# Editing a minibinder against a prolyl 4-hydroxylase domain

The surface this binder covers is made mostly of loops, with exposed hydrophobic side chains, several histidines and an acidic stretch beside a few strands. It belongs to the prolyl 4-hydroxylase alpha subunit Fe(2+) 2OG dioxygenase domain-containing protein of a Gammaproteobacteria bacterium. All structures and outcomes here are computed rather than measured, so real binding may differ.

Target sequence: MNIYKKITSKNGQCLNDKIMEGFLNHYQRDDIRKTHLFGGRYENIYLTEQHIPELAALIIEATNHAEDILQVKNLRAGFWFNFMPPESSTTLHTHDDDDELLSAVYYVSVTEHSGKLILYEKSNMPAPRKFEITPEAGKFIFFKPDVPHEVSSNNSTQSRLSIGFNFGQSYC

Starting 72-residue minibinder: SEITPEMLREAEEIYAARKAEIERMTEEELNAEKEAVHHNPAYSRPTKMALILLINKVLYRLDRENHPEHWR

Predicted complex (target, then binder):
């Protein structure tokens, strides 16, 4: 796999509006886990299929794509929402954990100017190569967990909603 | 480019000097440190990148250790 692989979701057109509606209805509840506070917002918001039943089909599809890319079976998926109001950004990080095998992002509600995924590939050059990806609703971007990445500022007037994934071997 | 070998060496030195302290921070301390690093005019861009990566890695580890129910 090159630095990343882009895949159009089969389910995205049917599900994105419902996922966005469900997210907005639930994300401010006091019992929702949130982590990685920066710039006055949490970068990770942990809603599940119990809050948003429409996620189930998307998570299955995402997991099937990850299994196909890795040529393995029985992956588990961890996932969270990234909600970026105008002016917000997402800080540089990796998912470099020994049991994560693949990472992805899926775009629920985005615009061309709502922030780009920036991937940093290590090279033989003095500085890493930089790949900027404009978000497209209904698309997945798959990449290796050890790839450093961030999201540039949302320069639009609308909030950006995406779902982050990590795929690893099933626990049992 | 603006990134010089001196800036890279400085980033490595600062990272090494700060790593143990950052790795012992709580989630609240890490969130505050991320803001402080991001806004610190004395840190070069490579230093900010190295420390932000470290901070987020520790936050990720803490979340996994303290909330295994979120890591299925």
């Amino acid at each position: 796999m090159n630095i990343y692989k882009k895949i159009t979701s089969k389910n995205g057109q049917c599900l994105n509006d419902k996922i966005m509606e469900g997210f907005l209805n639930h994300y401010q509840r006091d019992d929702i886990r949130k982590t990685h506070l920066f710039g006055g917002r949490y970068e990770n918001i942990y809603l599940t299929e119990q809050h948003i039943p429409e996620l189930a089909a998307l998570i299955i599809e995402a997991t099937n794509h990850a299994e196909d890319i890795l040529q393995v079976k029985n992956l588990r998926a961890g996932f969270w929402f990234n909600f970026m109001p105008p002016e917000s950004s997402t800080t540089l990080h990796t998912h470099d954990d020994d049991d994560e095998l693949l990472s992805a992002v899926y775009y629920v509600s985005v615009t061309e100017h709502s922030g780009k995924l920036i991937l940093y590939e290590k090279s033989n050059m003095p500085a890493p190569r930089k790949f900027e990806i404009t978000p497209e609703a209904g698309k997945f971007i798959f990449f290796k967990p050890d790839v450093p990445h961030e999201v540039s500022s949302n320069n639009s007037t609308q909030s950006r909603l995406s779902i982050g994934f990590n795929f690893g071997q099933s626990y049992c | 480019s603006e990134i010089t070998p001196e800036m890279l060496r400085e980033a490595e030195e600062i990272y090494a000097a700060r790593k143990a302290e950052i790795e012992r921070m709580t989630e609240e301390e890490l969130n505050a440190e991320k803001e402080a690093v991001h806004h610190n005019p004395a840190y070069s861009r490579p230093t900010k990148m190295a420390l932000i990566l470290l901070i987020n890695k520790v936050l990720y580890r803490l979340d996994r250790e303290n909330h295994p129910e979120h890591w299925r």

The binder's second helix lies against target L37 and F38. Its third helix follows the target loop from T91 to E100, and its tail reaches target R33. Each mutant is made from the running best, initially the starting design, and compared with it.

## 1. E35L

E35L, in the second helix, is expected to hurt. The glutamate rests against target F38 and hydrogen-bonds to the backbone of target G39. Leucine keeps the ring contact but cannot make that bond, which may contribute to the loss. The edit is dropped.

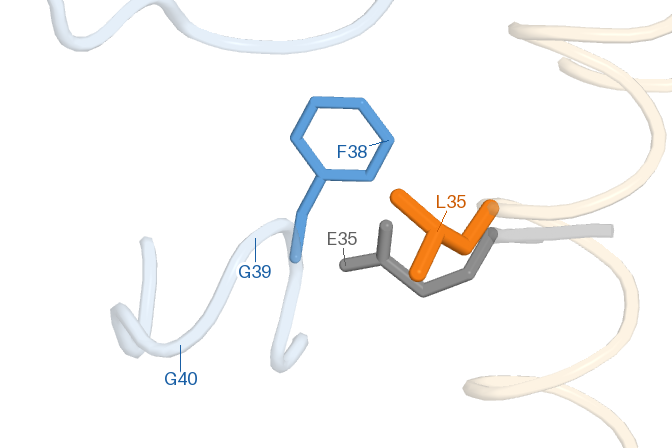
Binder edit E35L beside target F38, G39 and G40, with the old side chain gray, the new one orange and target residues blue. Only one of the repeated predictions is pictured each time, with dashes for its possible hydrogen bonds; some don't hold up in repeat predictions, and the text doesn't count them.

## 2. E27V and M49D

Together, E27V and M49D are expected to hurt badly, and neither is kept. Binder E27, in the second helix, only grazes the target, whereas M49, in the third, nestles against target L92 and Y120. The mutant cannot be placed reliably. A charge on that hydrophobic patch is a plausible cause, though the edits are not tested separately.

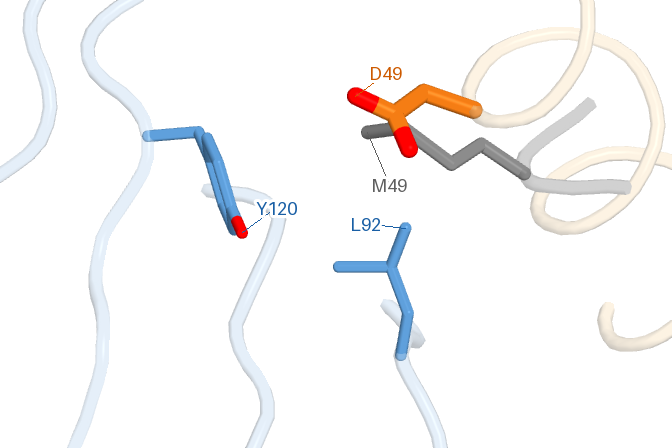
Binder edit M49D with target L92 and Y120.

## 3. L53F and Y60M

The third-helix pair L53F and Y60M is expected to hurt severely. Beforehand, binder L53 fits against target L92, H93 and P148, while binder Y60 touches target H95 and hydrogen-bonds to target N166. Afterward, no dependable arrangement emerges. Phenylalanine may be too bulky here, but either edit could be responsible, and both are discarded.

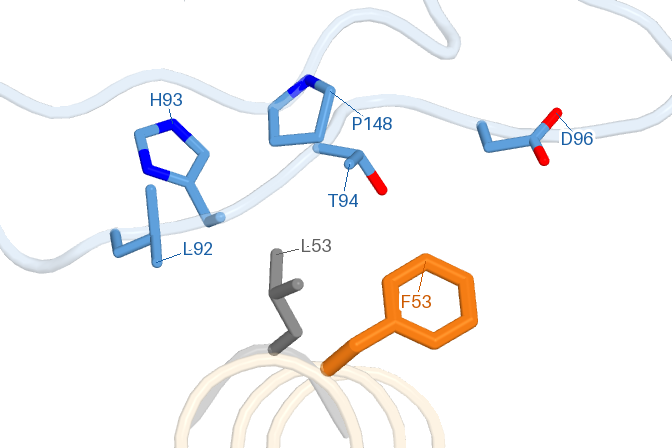
Binder edit L53F among target L92, H93, T94, D96 and P148.

## 4. H67F

In the tail, H67F is expected to help. Histidine both touches and hydrogen-bonds to target R33; phenylalanine keeps only the packing. Its nonpolar ring may be a better partner for the arginine's flat end and hydrocarbon stem. Elsewhere, binder K34 gains a hydrogen bond to target T91, and binder R64 loses its salt bridge to target D97. This mutant becomes the running best.

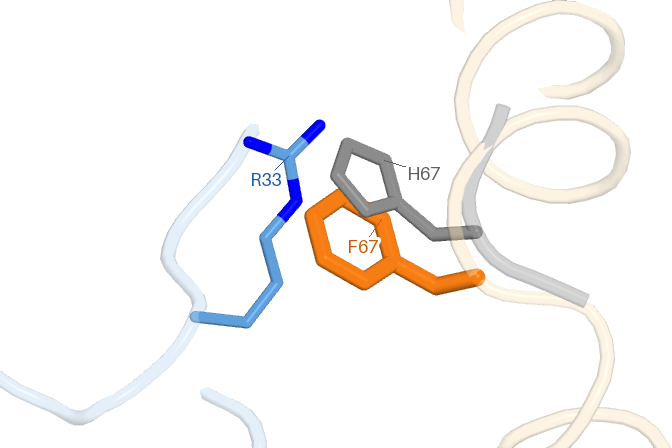
Binder edit H67F next to target R33.

## 5. K34T and H38W

Combining K34T and H38W in the second helix is expected to hurt. Binder K34 lies along target F38 and T91, hydrogen-bonds to the latter and forms a salt bridge with target E43. The short, neutral threonine retains only the F38 contact. Tryptophan meets that same ring, as histidine does. Losing the lysine's polar contacts is a likely, unproven explanation, and a regained hydrogen bond from binder N31 to the target L37 backbone does not rescue the pair. The running best stands.

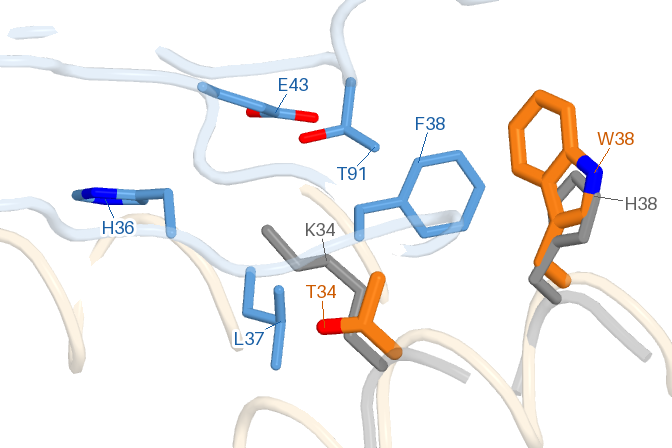
Binder edits K34T and H38W with target H36, L37, F38, E43 and T91.

## 6. H70Q

Little change is expected from H70Q. The tail histidine leans on target R33 and Y46, while glutamine reaches only Y46, suggesting that this position's contact with the arginine is dispensable. The running best is unchanged.

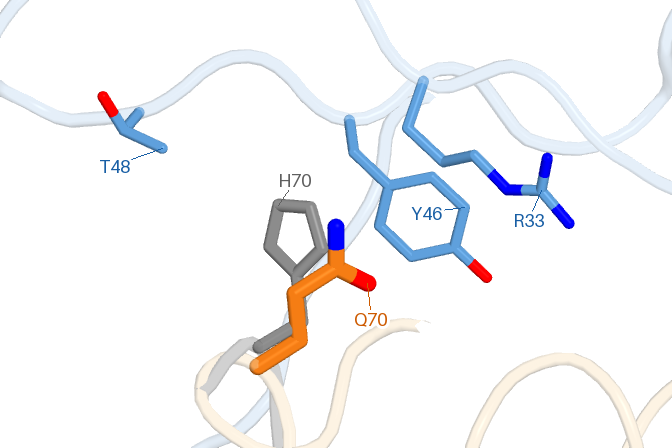
Binder edit H70Q near target R33, Y46 and T48.

## 7. L53W

L53W is expected to hurt greatly. Tryptophan preserves the leucine's contacts with target L92 and H93, extends to target T94, K122 and P148, and hydrogen-bonds to T94. These gains do not explain the result. The large ring may fit awkwardly between helix and loop, so touching more of the target need not improve a design. Leucine stays.

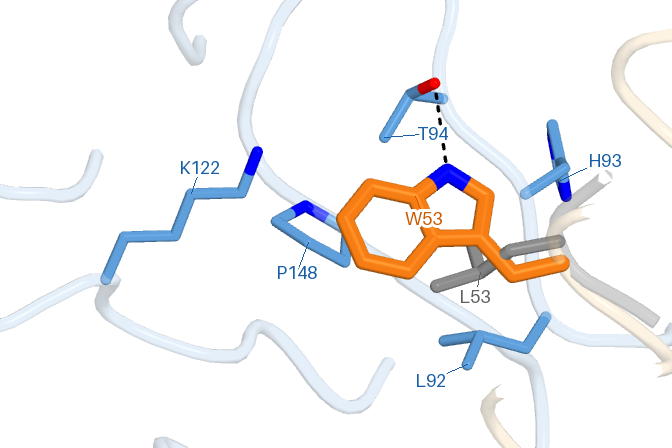
Binder edit L53W among target L92, H93, T94, K122 and P148.

## 8. N31D and H70Q

Made together, N31D and H70Q are expected to help, giving a new running best. Both positions loosen their contacts: D31, in the second helix, now only brushes target L37, and Q70 leaves target R33 and Y46 to skim target R76. Binder D63 gains a hydrogen bond to target H36. Binder R64 switches its salt bridge from target E100 to D97 and escapes the like charge of target R76.

The benefit may come from this rearrangement. Since H70Q alone changes little, N31D or the combination appears to matter.

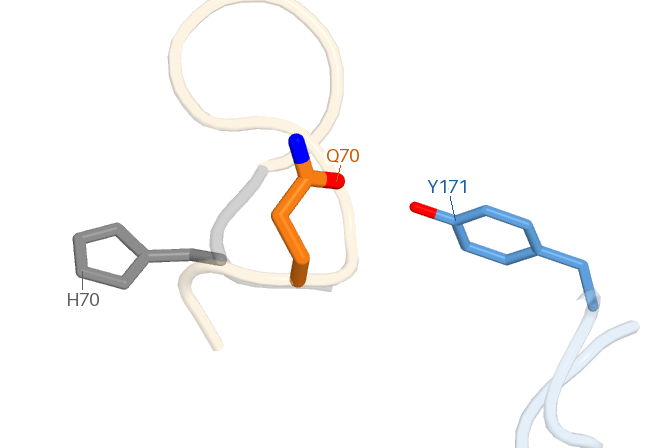
Binder edit H70Q near target Y171, with the old binder laid onto the new pose.

## 9. A36K and E69D

A36K in the second helix and E69D in the tail are jointly expected to help. Neither position holds a consistent target contact before or after. However, binder W71 gains contacts with target G78, E100 and G168, so the effect may be indirect, through a repositioned tail. Glycines leave room for a broad ring to approach the backbone. Both edits carry forward, their individual contributions unknown.

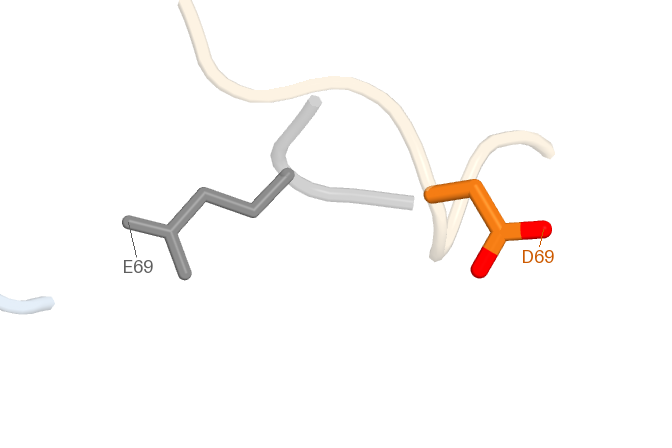
Binder edit E69D, with the old binder laid onto the new pose and no target residue close enough to draw.

## 10. M7D and F67N

Pairing M7D with F67N is expected to hurt considerably. Position 7, in the first helix, has no lasting target contact either way. Binder N67 touches and hydrogen-bonds to target R33, and other polar contacts appear, but binder K34 loses its bonds to target E43 and T91. Removing the aromatic ring may shift the binder, or aspartate may disturb its fold. Both edits are rejected.

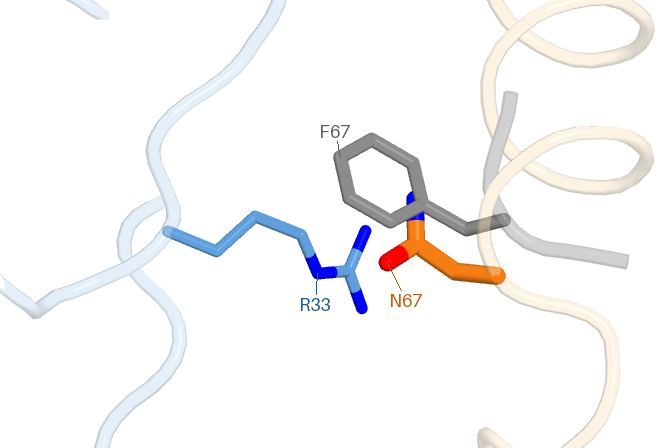
Binder edit F67N beside target R33.

## 11. E35Q and F67R

E35Q with F67R is expected to hurt sharply. Glutamine stays against target F38 but lacks the bond to the target G39 backbone. Arginine still touches target R33, now bringing like charges together, and binder Y60 slips off target H36 and H93. Repulsion could contribute, although the edits' effects cannot be separated. Neither is retained.

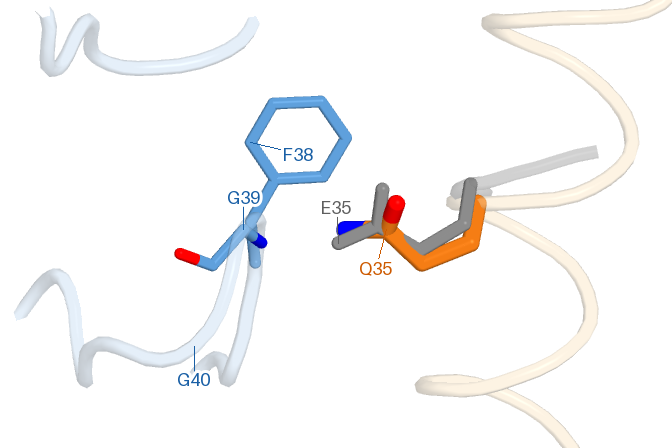
Binder edit E35Q with target F38, G39 and G40.

## 12. D31L and F67A

The edits D31L and F67A are expected to hurt. Leucine adds target H36 to the existing L37 contact, but alanine scarcely reaches target R33. Binder W71 also loses contact with target R76, A77 and E100. A less well seated tail may outweigh any gain on the helix, and the pair is set aside.

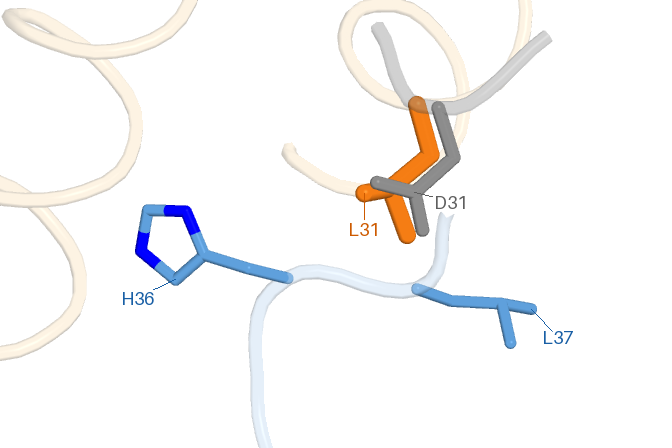
Binder edit D31L against target H36 and L37.

## 13. Y60Q

Y60Q is expected neither to help nor to hurt. Tyrosine sits against target H36 and H93; glutamine instead hydrogen-bonds to the target T94 backbone and touches target D97. The new polar contact may offset the lost ring packing. The running best keeps tyrosine.

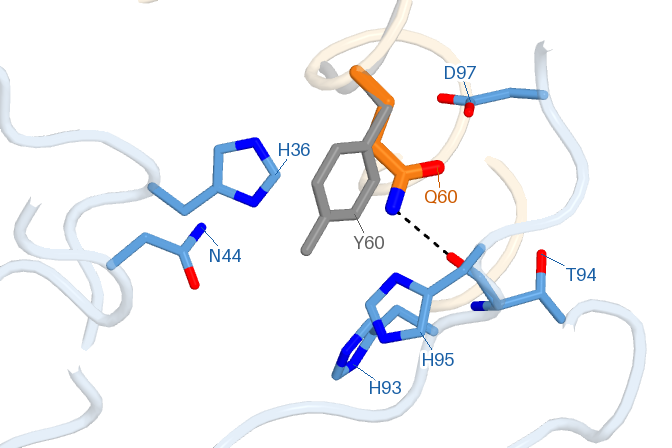
Binder edit Y60Q among target H36, N44, H93, T94, H95 and D97.

## 14. L53I and Y60L

Introducing L53I and Y60L is expected to hurt substantially. Isoleucine keeps target L92 but trades target H93 for P148, while leucine at 60 hardly meets target H36 and D97. Hydrogen bonds from binder K34 and D63 disappear, although other contacts form. Position 53 may need leucine's particular shape, or position 60 a polar tip; this mutant cannot distinguish the two. Both edits are dropped.

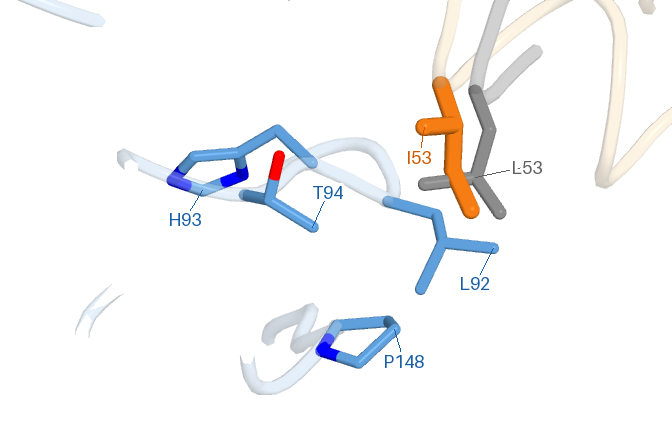
Binder edit L53I with target L92, H93, T94 and P148.

## 15. E35V and R72M

E35V and R72M together are expected to make little difference. Valine contacts target F38 without the bond to target G39. At the binder's end, R72 rests on target Y46 and W80 and hydrogen-bonds to Y46 and, through its backbone, target N166. Methionine only skims this area. The contacts do not explain why these losses are tolerated, and the running best remains.

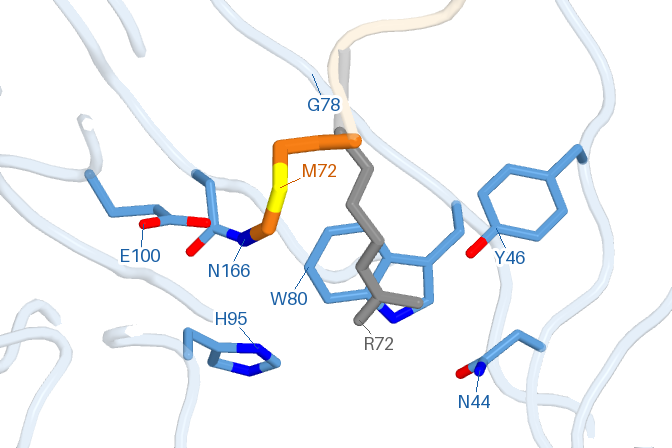
Binder edit R72M near target N44, Y46, G78, W80, H95, E100 and N166.

## The final design

The overall best is mutant 9, carrying N31D, A36K, H67F, E69D and H70Q. It is predicted to be far better than the start, with a confidently modelled interface.

Final sequence: SEITPEMLREAEEIYAARKAEIERMTEEELDAEKEKVHHNPAYSRPTKMALILLINKVLYRLDRENFPDQWR

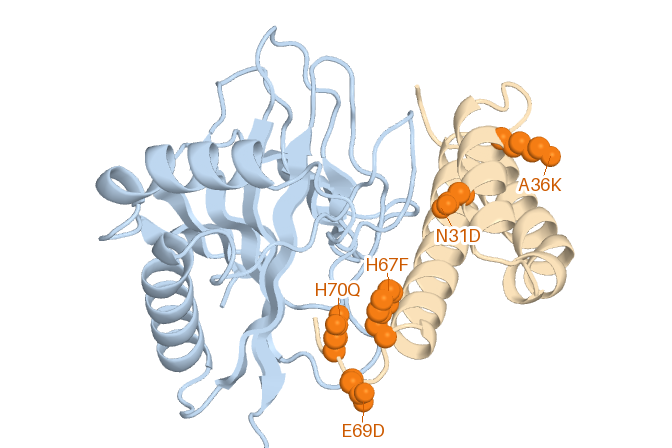
The whole final complex, with the target pale blue, the binder pale orange and side chains that differ from the start as orange spheres.

## What this target wants from a binder

On the third helix, the predictions favor hydrophobic M49, I52 and L53 around target L92, with polar N56 and D63 supplying hydrogen bonds. Position 60 accepts tyrosine or glutamine. On the second helix, they favor a long, positive K34 reaching target E43, with E35 and H38 beside target F38. Glutamate at 35 is preferred to leucine, though its hydrogen bond does not appear essential.

In the tail, the predictions favor phenylalanine at 67 against target R33, and the best design lays W71 across the target strands near G78 and G168. Binder D31 with Q70, and K36 with D69, are supported as pairs.

The clearest thing to avoid is tryptophan at 53. Paired edits also argue, less directly, against other shapes there, aspartate at 49, a short side chain at 34, and a small, polar or positive replacement for F67.